# Substitutions in a nanobody against a Phaeomonas parva ubiquitin-like domain-containing protein

Target sequence: MMAPSAGGAAGTTLANEMLDVALVPVAVSSSSLEPVKKKLPANLPVIRLKQMARRLFGIEVDQMVLSFRVDKASISEQLDDDDQTLRYFGVSDGGEIFVNEKE

Starting nanobody: QVQLQESGGGLVQPGGSLRLSCAASGDIFSKLDMGWYRQAPGHQRELVAVKESDGTTSYTESVKGRFTISRDNARKMVYLQMNSLKPEDTAVYYCNAIDWGDLTSPGPADVYWGQGTQVTVSS

Predicted complex (target, then binder):
């Protein structure tokens, strides 16, 4: 059994809640990159998303800032704990994750 | 679909070494970003090391210089060589894999976890 659906305890559960998100590069000096849409599991750790985004947008992980706007109220929240998941930060289906570079 | 199984945990004295292994099933191993996490009782799971499919390697600061992640695509194996072990390294260690698919495609990313293997470092 790859993963029991009920027990979710240490290490045996596969996540199946999926979020359609757009990864939106914010203006970086090096290029005009297009947003990338992905379907991401809600239990994805932030650090792993940063590693994938590095390959997409060329921003080193230690220079990358990710943020998410929950709704049209426009207050964005930084995903500022690499060990936490998209679910922890309330990343929602259909939302945008902005990919920025530290100053 | 990918299944992950860890092995190689055990009891070791401080300063000792262990090598963890993670066997992966399926025919997409070379596309996977592989990682090791650990979780001590009462703590959240934390990343230890990642070996991305493109060969990029990263480690959490507390293990740099002591742990080495490697992969063998032919055998569908990922390893974590742990040297100079400390009591603080005591945890259940989990193998992790991510299939990102085509990075520019809207298709799904899939995340897989193993069951874990216990590492205990005690004097």
């Amino acid at each position: 059994m790859m993963a029991p659906s009920a027990g979710g305890a240490a290490g045996t559960t596969l996540a199946n809640e999926m979020l359609d998100v757009a990864l939106v590069p914010v203006a970086v000096s090096s290029s005009s990159l297009e947003p990338v849409k992905k379907k991401l599991p809600a239990n994805l750790p932030v650090i792993r998303l940063k590693q994938m985004a590095r390959r997409l947008f060329g921003i080193e992980v230690d220079q990358m800032v990710l943020s998410f706007r929950v709704d049209k109220a426009s207050i964005s929240e930084q995903l500022d704990d690499d060990d936490q998941t998209l679910r922890y930060f309330g990343v929602s289906d259909g939302g945008e994750i902005f990919v920025n570079e530290k100053e | 679909q990918v299944q992950l199984q860890e092995s190689g945990g055990g009891l070791v004295q401080p300063g000792g070494s262990l090598r963890l292994s993670c066997a992966a099933s399926g025919d997409i191993f070379s596309k996977l970003d592989m990682g090791w996490y650990r979780q001590a009782p009462g703590h959240q799971r934390e990343l230890v090391a990642v070996k991305e499919s493109d060969g990029t390697t990263s480690y959490t600061e507390s293990v740099k210089g002591r742990f080495t992640i490697s992969r063998d695509n032919a055998r569908k194996m990922v390893y974590l060589q742990m040297n100079s072990l400390k009591p603080e390294d005591t945890a259940v260690y989990y193998c992790n894999a991510i299939d990102w698919g085509d990075l520019t495609s809207p298709g799904p990313a899939d995340v897989y976890w193993g069951q874990g293997t216990q590492v205990t470092v005690s004097s």

Residues are numbered sequentially along each chain, without an antibody numbering scheme. All structures and binding effects here were computed, and none is an experimental finding.

The target site combined a strand segment, Val36 to Pro41, with a short loop and a helix running from Ile47 to Leu56. It was rich in lysine and arginine, interspersed with hydrophobic residues. The nanobody's CDR3 loop followed the strand and reached the helix, which also met CDR1, CDR2 and the framework. Each round altered the best nanobody so far, called the parent.

## Round 1: p.Ser105Asp/p.Pro106Val

In CDR3, the backbone of Ser105 hydrogen-bonded to target Lys38, and Pro106 rested against target Lys37. With both replaced, recognition of the target was predicted to deteriorate.

Asp105 kept the bond, but Val106 only grazed the strand, and nanobody Leu103 lost contact with target Arg55. Proline restricts the backbone, so its removal may have loosened the loop.

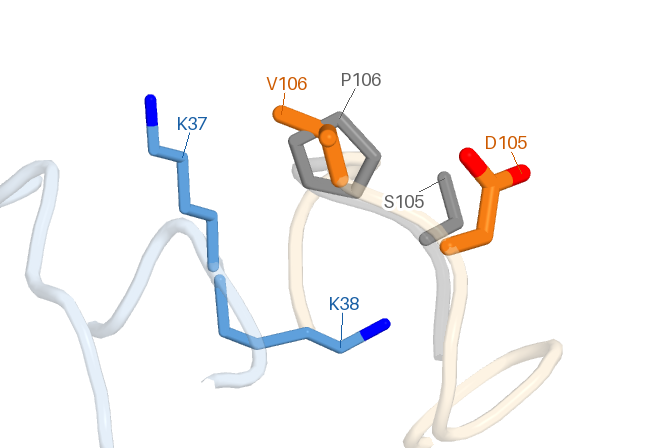
Close-up of p.Ser105Asp/p.Pro106Val near target Lys37 and Lys38, with old side chains gray, new ones orange and target residues blue. The close-ups each come from a single predicted structure, whose polar contacts are dashed; the description keeps to bonds found in a majority of the models.

## Round 2: p.Met34Arg/p.Val111Phe

Met34 in CDR1 brushed target Arg48, while Val111 in CDR3 lay against target Pro41. These substitutions were expected to weaken binding.

Phe111 covered target Pro41, Leu44 and Pro45, but Arg34 found no lasting partner, and nanobody Asp33 lost its backbone bond to target Arg48. Position 34 usually faces the nanobody's core, where a charge could have disturbed CDR1.

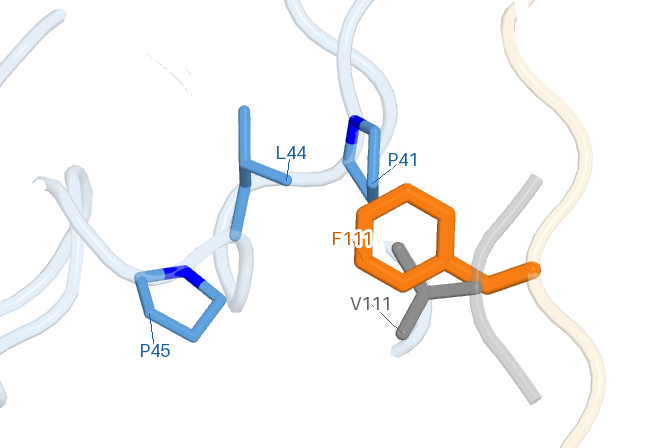
p.Val111Phe beside target Pro41, Leu44 and Pro45.

## Round 3: p.Ser53Leu/p.Leu103Val/p.Gly107Tyr

Ser53 in CDR2 hydrogen-bonded to target Arg55. In CDR3, Leu103 nestled against target Met52, Arg55 and Leu56, and the Gly107 backbone bonded to target Lys38. The variant's predicted binding fell far below the parent's.

It could not be placed reliably on the target. Losing a hydroxyl, shortening a hydrophobic side chain and adding a bulky ring could each have contributed.

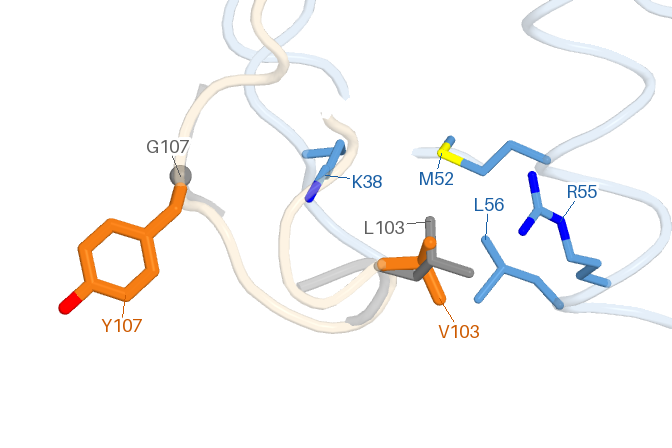
p.Leu103Val and p.Gly107Tyr with target Lys38, Met52, Arg55 and Leu56.

## Round 4: p.Ser105Lys/p.Pro106Val

This round returned to Ser105 and Pro106, which contacted target Lys38 and Lys37, respectively. Recognition was predicted to deteriorate sharply.

Both new residues merely skimmed the strand. Nanobody Gly107 traded its bond to target Lys38 for one to the Lys39 backbone, and Leu103 left target Arg55. Only position 105 differed from round 1, so lysine suited it less than aspartate, probably through repulsion from the target's lysines.

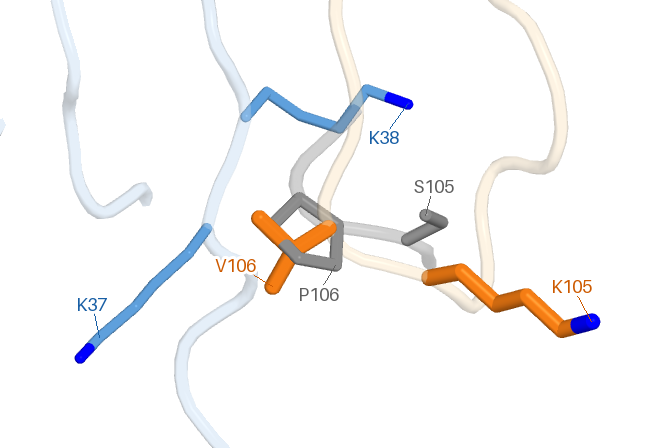
p.Ser105Lys/p.Pro106Val near target Lys37 and Lys38.

## Round 5: p.Ser58Arg/p.Leu103Ile

Ser58 in CDR2 hydrogen-bonded to target Gln51, and Leu103 touched the helix at target Met52, Arg55 and Leu56. The pair was expected to leave binding about as it was, and the parent was retained.

The nanobody docked differently, however. Arg58 bonded to the backbone of target Glu34 and Leu56 and lay against Val36, Leu56 and Phe57, while Ile103 met target Pro41 and Leu44. This said little about either residue's fit in the original orientation.

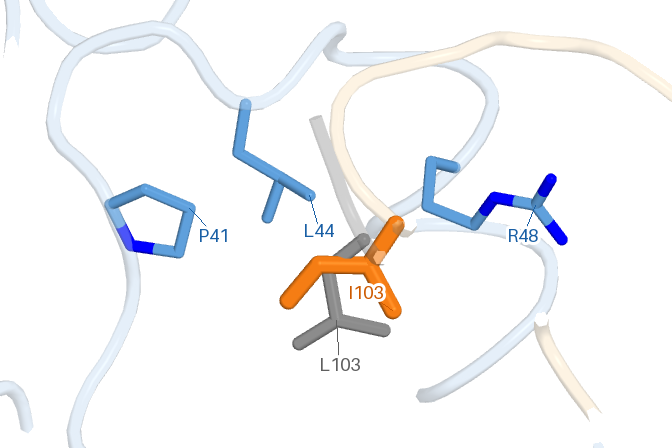
p.Leu103Ile near target Pro41, Leu44 and Arg48, with the parent superimposed on the variant's pose.

## Round 6: p.Lys31Arg/p.Pro106Ala/p.Ala109Ile

Lys31 in CDR1 had no regular target partner. Pro106 touched target Lys37, and Ala109 paired backbone to backbone with target Lys39. The variant underperformed the parent in predicted binding.

Arg31 stayed unengaged and Ala106 still met target Lys37. Ile109 reached target Leu40, Pro41 and Leu44 but lost the backbone pairing, and Gly107 lost its bond to target Lys38. The added hydrophobic contact apparently did not compensate.

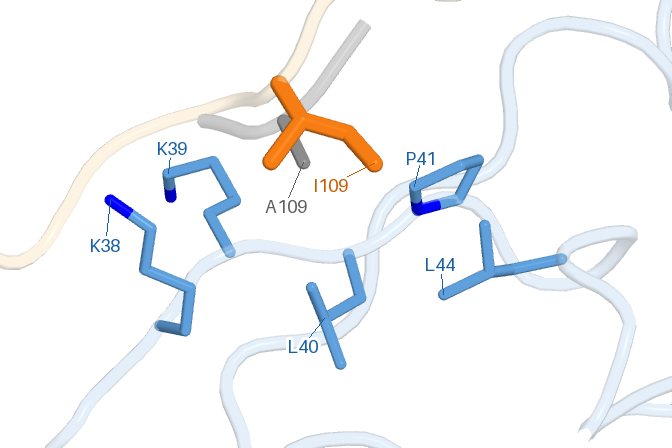
p.Ala109Ile among target Lys38, Lys39, Leu40, Pro41 and Leu44.

## Round 7: p.Ser105Asn/p.Pro106Asn/p.Tyr112Trp

Ser105 and Pro106 lay along target Lys38 and Lys37, whereas Tyr112 in CDR3 made no consistent contact. With all three replaced, modelled recognition deteriorated.

Asn106 still touched target Lys37, and Trp112 gained nothing. Asn105 lost the bond to target Lys38, and Leu103 again left target Arg55, suggesting a change in loop shape.

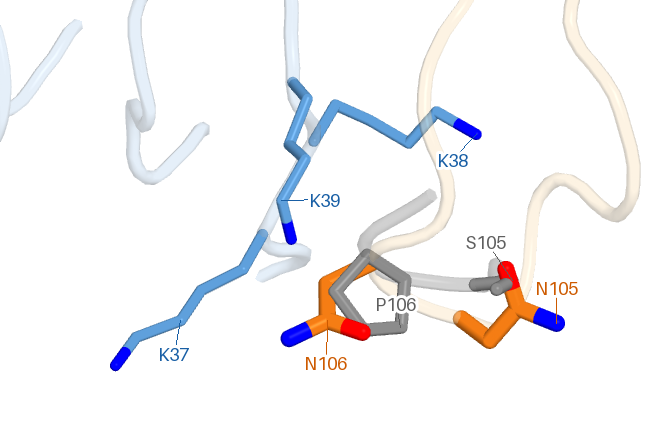
p.Ser105Asn and p.Pro106Asn beside target Lys37, Lys38 and Lys39.

## Round 8: p.Gly35Trp/p.Ile98Tyr

Gly35 in CDR1 lay just within reach of target Arg48, and Ile98 in CDR3 pressed against it. These substitutions were expected to weaken binding greatly.

No dependable complex emerged. Two large rings may have crowded the space that the target's arginine occupied.

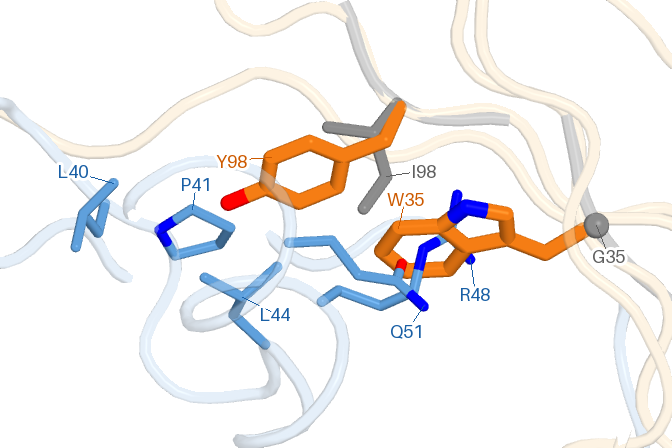
p.Gly35Trp/p.Ile98Tyr superimposed on the parent's pose, near target Leu40, Pro41, Leu44, Arg48 and Gln51.

## Round 9: p.Trp100Met/p.Leu103Trp

Trp100 in CDR3 contacted target Leu44, Arg48 and Met52, and its backbone bonded to target Lys38. Leu103 covered the adjoining helix surface. The variant's computed binding fell far short of the parent's.

Its position on the target was uncertain. Both sites remained hydrophobic, so shape may have mattered: position 100 lost its ring while position 103 gained considerable bulk.

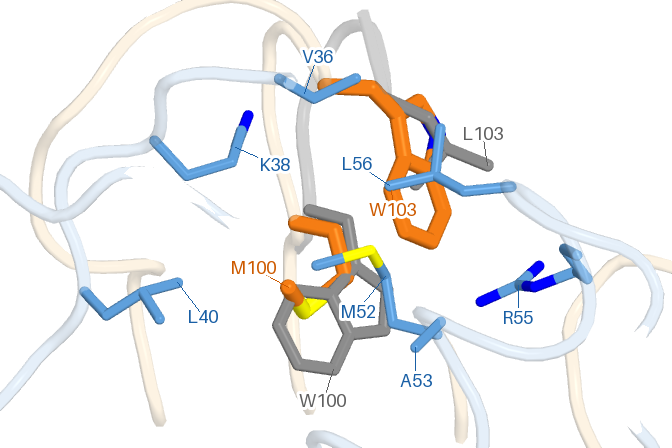
p.Trp100Met/p.Leu103Trp superimposed on the parent's pose, near target residues including Lys38, Leu40, Met52, Arg55 and Leu56.

## Round 10: p.Ser105Glu/p.Pro106Gln

Ser105, bonded to target Lys38, and Pro106, against target Lys37, both received longer polar side chains. Recognition was predicted to decline.

Gln106 kept its contact, but Glu105 hardly reached the lysines. Gly107 gained a backbone bond with target Lys39, while Leu103 lost target Arg55. A complementary charge seemed insufficient to offset a rearranged loop.

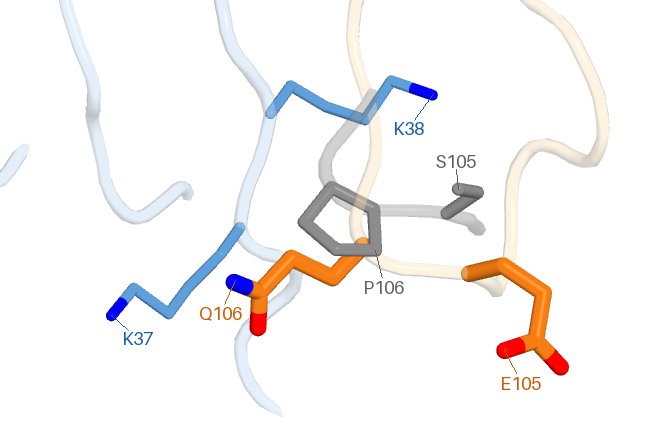
p.Ser105Glu/p.Pro106Gln near target Lys37 and Lys38.

## Round 11: p.Asp102Asn/p.Pro106Leu

Asp102 in CDR3 bonded through its backbone to target Lys38, and Pro106 touched target Lys37. The substitutions were expected to weaken binding.

The nanobody shifted. Leu106 still met target Lys37, but Asn102 and Ser105 both lost their bonds to target Lys38. Removing either the negative charge or the proline could have unsettled the loop around that lysine.

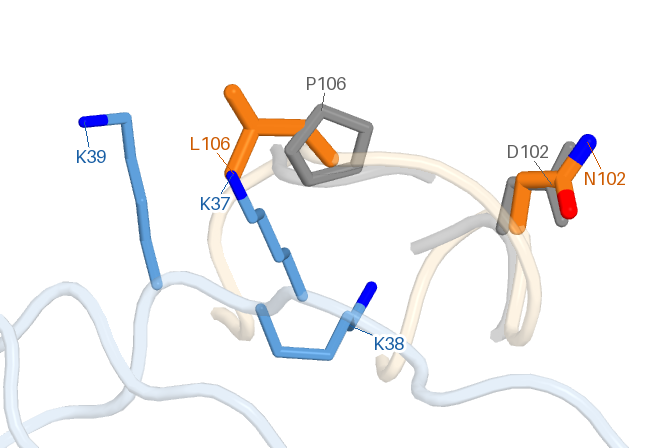
p.Asp102Asn/p.Pro106Leu beside target Lys37, Lys38 and Lys39.

## Round 12: p.Asp102Glu/p.Gly107Pro/p.Tyr112Arg

The backbones of Asp102 and Gly107 both bonded to target Lys38, while Tyr112 had no stable partner. In predicted binding, the variant trailed the parent by a wide margin.

No convincing binding arrangement was found. Proline may have forced an unsuitable backbone shape, and arginine added positive charge against a basic target.

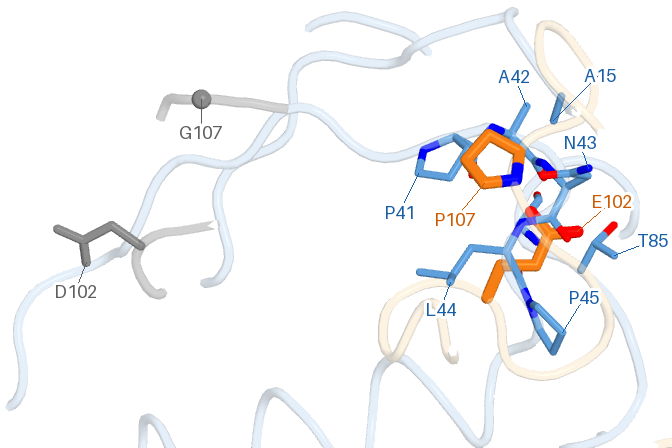
p.Asp102Glu and p.Gly107Pro superimposed on the parent's pose, with target residues including Pro41, Asn43, Leu44 and Pro45.

## Round 13: p.Asp102Glu/p.Gly107Glu

The same partners of target Lys38, Asp102 and Gly107, both became glutamate. Recognition was predicted to improve, and this variant became the parent.

Both backbone bonds survived, although Pro106 eased away from target Lys37. Neither glutamate formed a salt bridge, so their contacts did not explain the gain. Longer-range attraction between the extra negative charge and the basic site was one possibility.

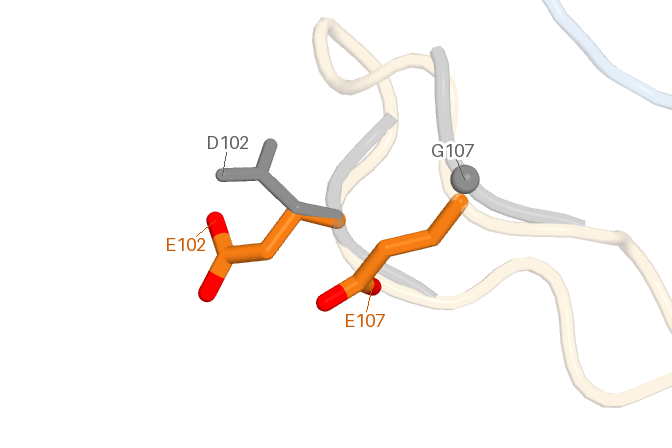
p.Asp102Glu/p.Gly107Glu, with no target residue close enough to be drawn.

## Round 14: p.Pro108Ile/p.Ala109Val

Pro108 in CDR3 lay against target Lys39, and Ala109 paired with that residue's backbone. The substitutions were expected to weaken binding relative to the new parent.

Both contacts persisted, and Val109 added target Leu40 and Pro41, but the nanobody moved. Glu107 switched its bond from target Lys38 to the Lys39 backbone, Leu103 bonded to target Lys38, and Pro106 regained target Lys37. Trp100 lost a contact with target Leu40 that it had in the parent. The branched side chains may have pushed the loop out of its preferred fit.

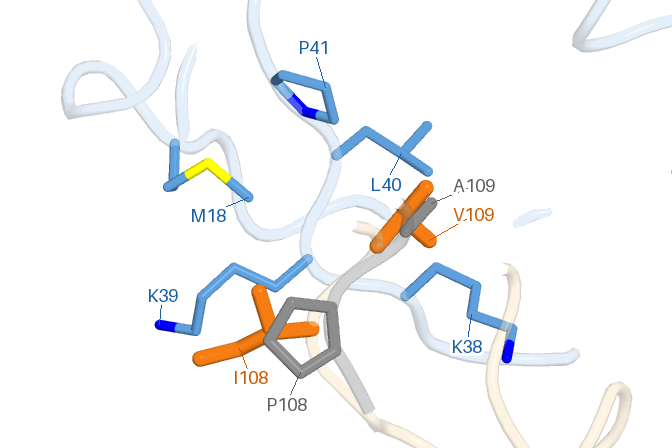
p.Pro108Ile/p.Ala109Val with target Met18, Lys38, Lys39, Leu40 and Pro41.

## Round 15: p.Asn96Leu/p.Ile98Val

At the base of CDR3, Asn96 hydrogen-bonded to target Arg48, and Ile98 leaned on it. The variant's modelled binding was far poorer than the parent's.

Its placement was unreliable. Leucine's side chain cannot hydrogen-bond and valine is shorter than isoleucine, so the arginine may have lost both polar and hydrophobic support.

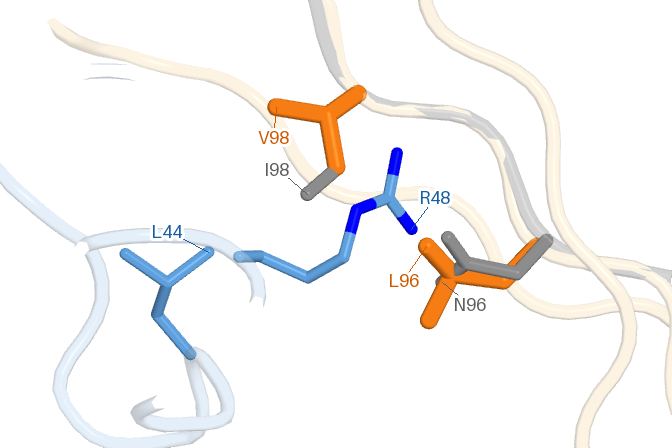
p.Asn96Leu/p.Ile98Val near target Leu44 and Arg48.

## Round 16: p.Glu102Asp/p.Glu107Lys

Glu102 and Glu107 each made a backbone bond to target Lys38. With aspartate restored at one and the charge reversed at the other, predicted recognition deteriorated.

Asp102 kept its bond, but Lys107 only brushed target Lys38 and Lys39. Framework Gln44 lost its bond to target Gln84, and Leu103 left target Arg55. Repulsion of Lys107 by the basic strand was a plausible cause.

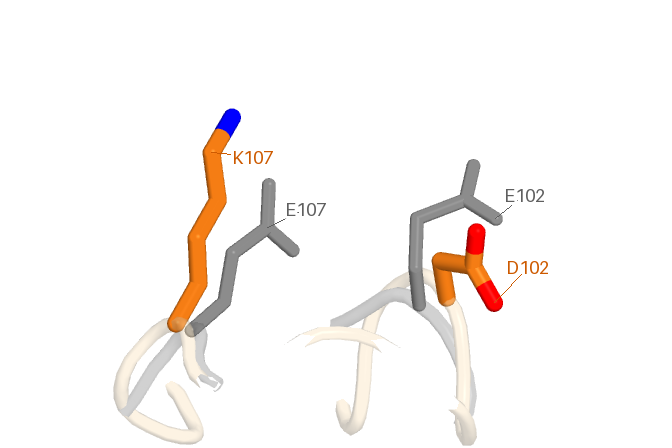
p.Glu102Asp/p.Glu107Lys, with no target residue near enough to appear.

## Round 17: p.Trp100Phe/p.Glu102Asp/p.Val111Met

Trp100 contacted target Leu40, Leu44, Arg48 and Met52, and like Glu102 it bonded through its backbone to target Lys38. Val111 touched target Pro41. The substitutions were expected to improve binding, and the variant became the parent.

Phe100 gave up target Arg48 but kept its hydrophobic partners, and both backbone bonds remained. Met111 left target Pro41 for Asn43, Leu44 and Pro45. A smaller ring and a longer, flexible side chain may have fitted this surface better, although no substitution was tested alone.

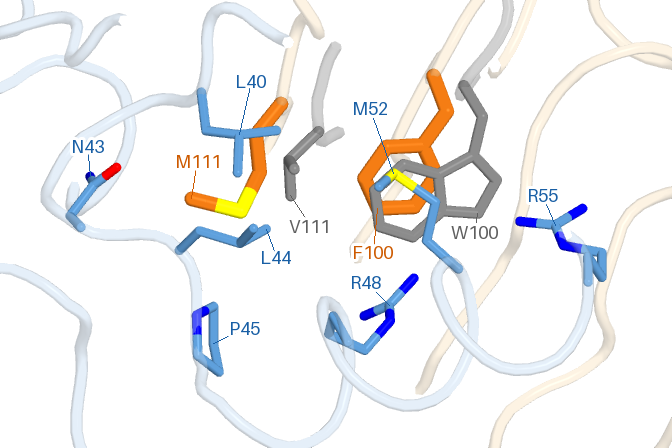
p.Trp100Phe and p.Val111Met with target Leu40, Asn43, Leu44, Pro45, Arg48, Met52 and Arg55.

## Round 18: p.Ser53Ala/p.Phe100Asn/p.Pro106Ser

Ser53 bonded to target Arg55, Phe100 covered target Leu40, Leu44 and Met52, and Pro106 now only skimmed the strand. The variant underperformed this parent in predicted binding.

Ala53 had no lasting contact, Ser106 remained peripheral, and Asn100 kept only the backbone bond to target Lys38. Nanobody Thr56 and Ser105 lost bonds to target Arg54 and Lys38, respectively. Uncovering the hydrophobic patch probably added to these polar losses.

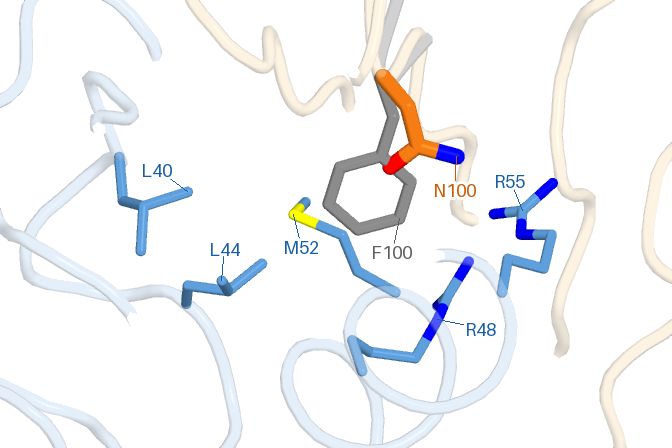
p.Phe100Asn among target Leu40, Leu44, Arg48, Met52 and Arg55.

## Round 19: p.Asn96Glu/p.Leu103Gln/p.Glu107Tyr

Asn96 bonded to target Arg48, Leu103 lay against target Met52, Arg55 and Leu56, and the Glu107 backbone bonded to target Lys38. With all three replaced, recognition was predicted to deteriorate severely.

The nanobody shifted. Glu96 formed a salt bridge with target Arg48, which Phe100 now also touched, and Gln103 met target Val36 and Leu56. Tyr107 made no consistent contact, and Ser105 lost its bond to target Lys38. The salt bridge apparently could not make up for the weakened hold on the strand and helix.

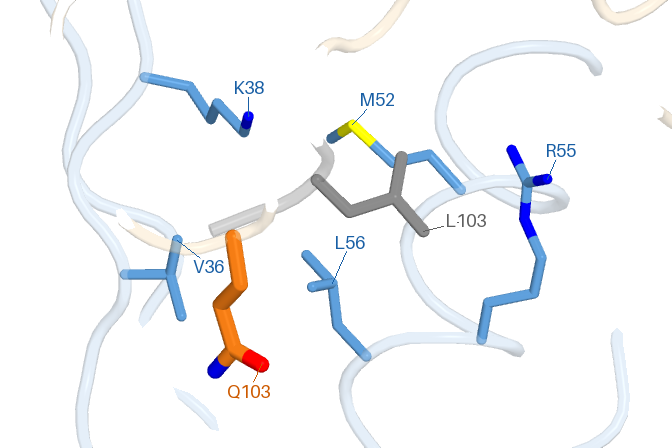
p.Leu103Gln with target Val36, Lys38, Met52, Arg55 and Leu56.

## The resulting design

The best design came from round 17 and carried p.Trp100Phe/p.Gly107Glu/p.Val111Met, with position 102 back at its original aspartate. Its predicted binding was far better than the starting nanobody's, and its interface was modelled with confidence.

Final nanobody: QVQLQESGGGLVQPGGSLRLSCAASGDIFSKLDMGWYRQAPGHQRELVAVKESDGTTSYTESVKGRFTISRDNARKMVYLQMNSLKPEDTAVYYCNAIDFGDLTSPEPADMYWGQGTQVTVSS

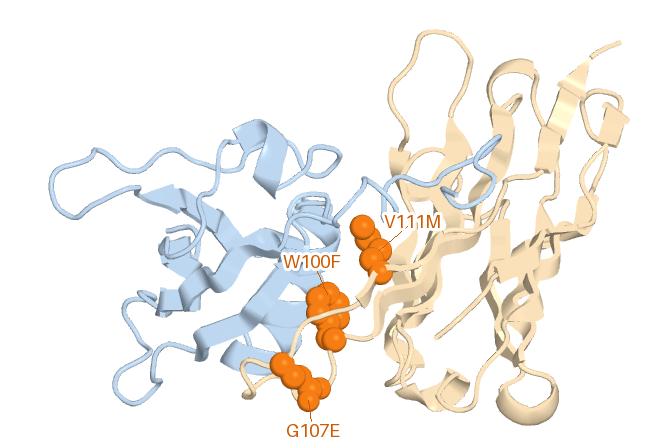
The whole final complex, with the target pale blue, the nanobody pale orange and side chains that differ from the start as orange spheres.

## What this target wants from a binder

The predictions favored a CDR3 whose backbone gathered around target Lys38, through positions 100, 102, 105 and 107, and paired with target Lys39 through Ala109. The best designs had an acidic residue at 102 and glutamate at 107, and retained Ser105, Pro106 and Pro108.

They also favored hydrophobic side chains of suitable shape: an aromatic ring at 100 against target Leu40, Leu44 and Met52, leucine at 103 against the helix, and methionine at 111 beside target Leu44 and Pro45. Nanobody Asn96 and Ile98 supported target Arg48, with Gly35 leaving room. Nanobody Asp33, Glu52 and Asp54 supplied salt bridges to the target's Arg54 and Arg55 pair, backed by hydrogen bonds from Ser53 and Thr56.

Features to avoid, according to the models, were lysine at 105 or 107, tyrosine or proline at 107, bulky rings at 35 and 98, polar replacements at 100 or 103, larger residues at 109, and loss of the prolines at 106 and 108. Because substitutions always came in combination, most of these single-position preferences remain inferences.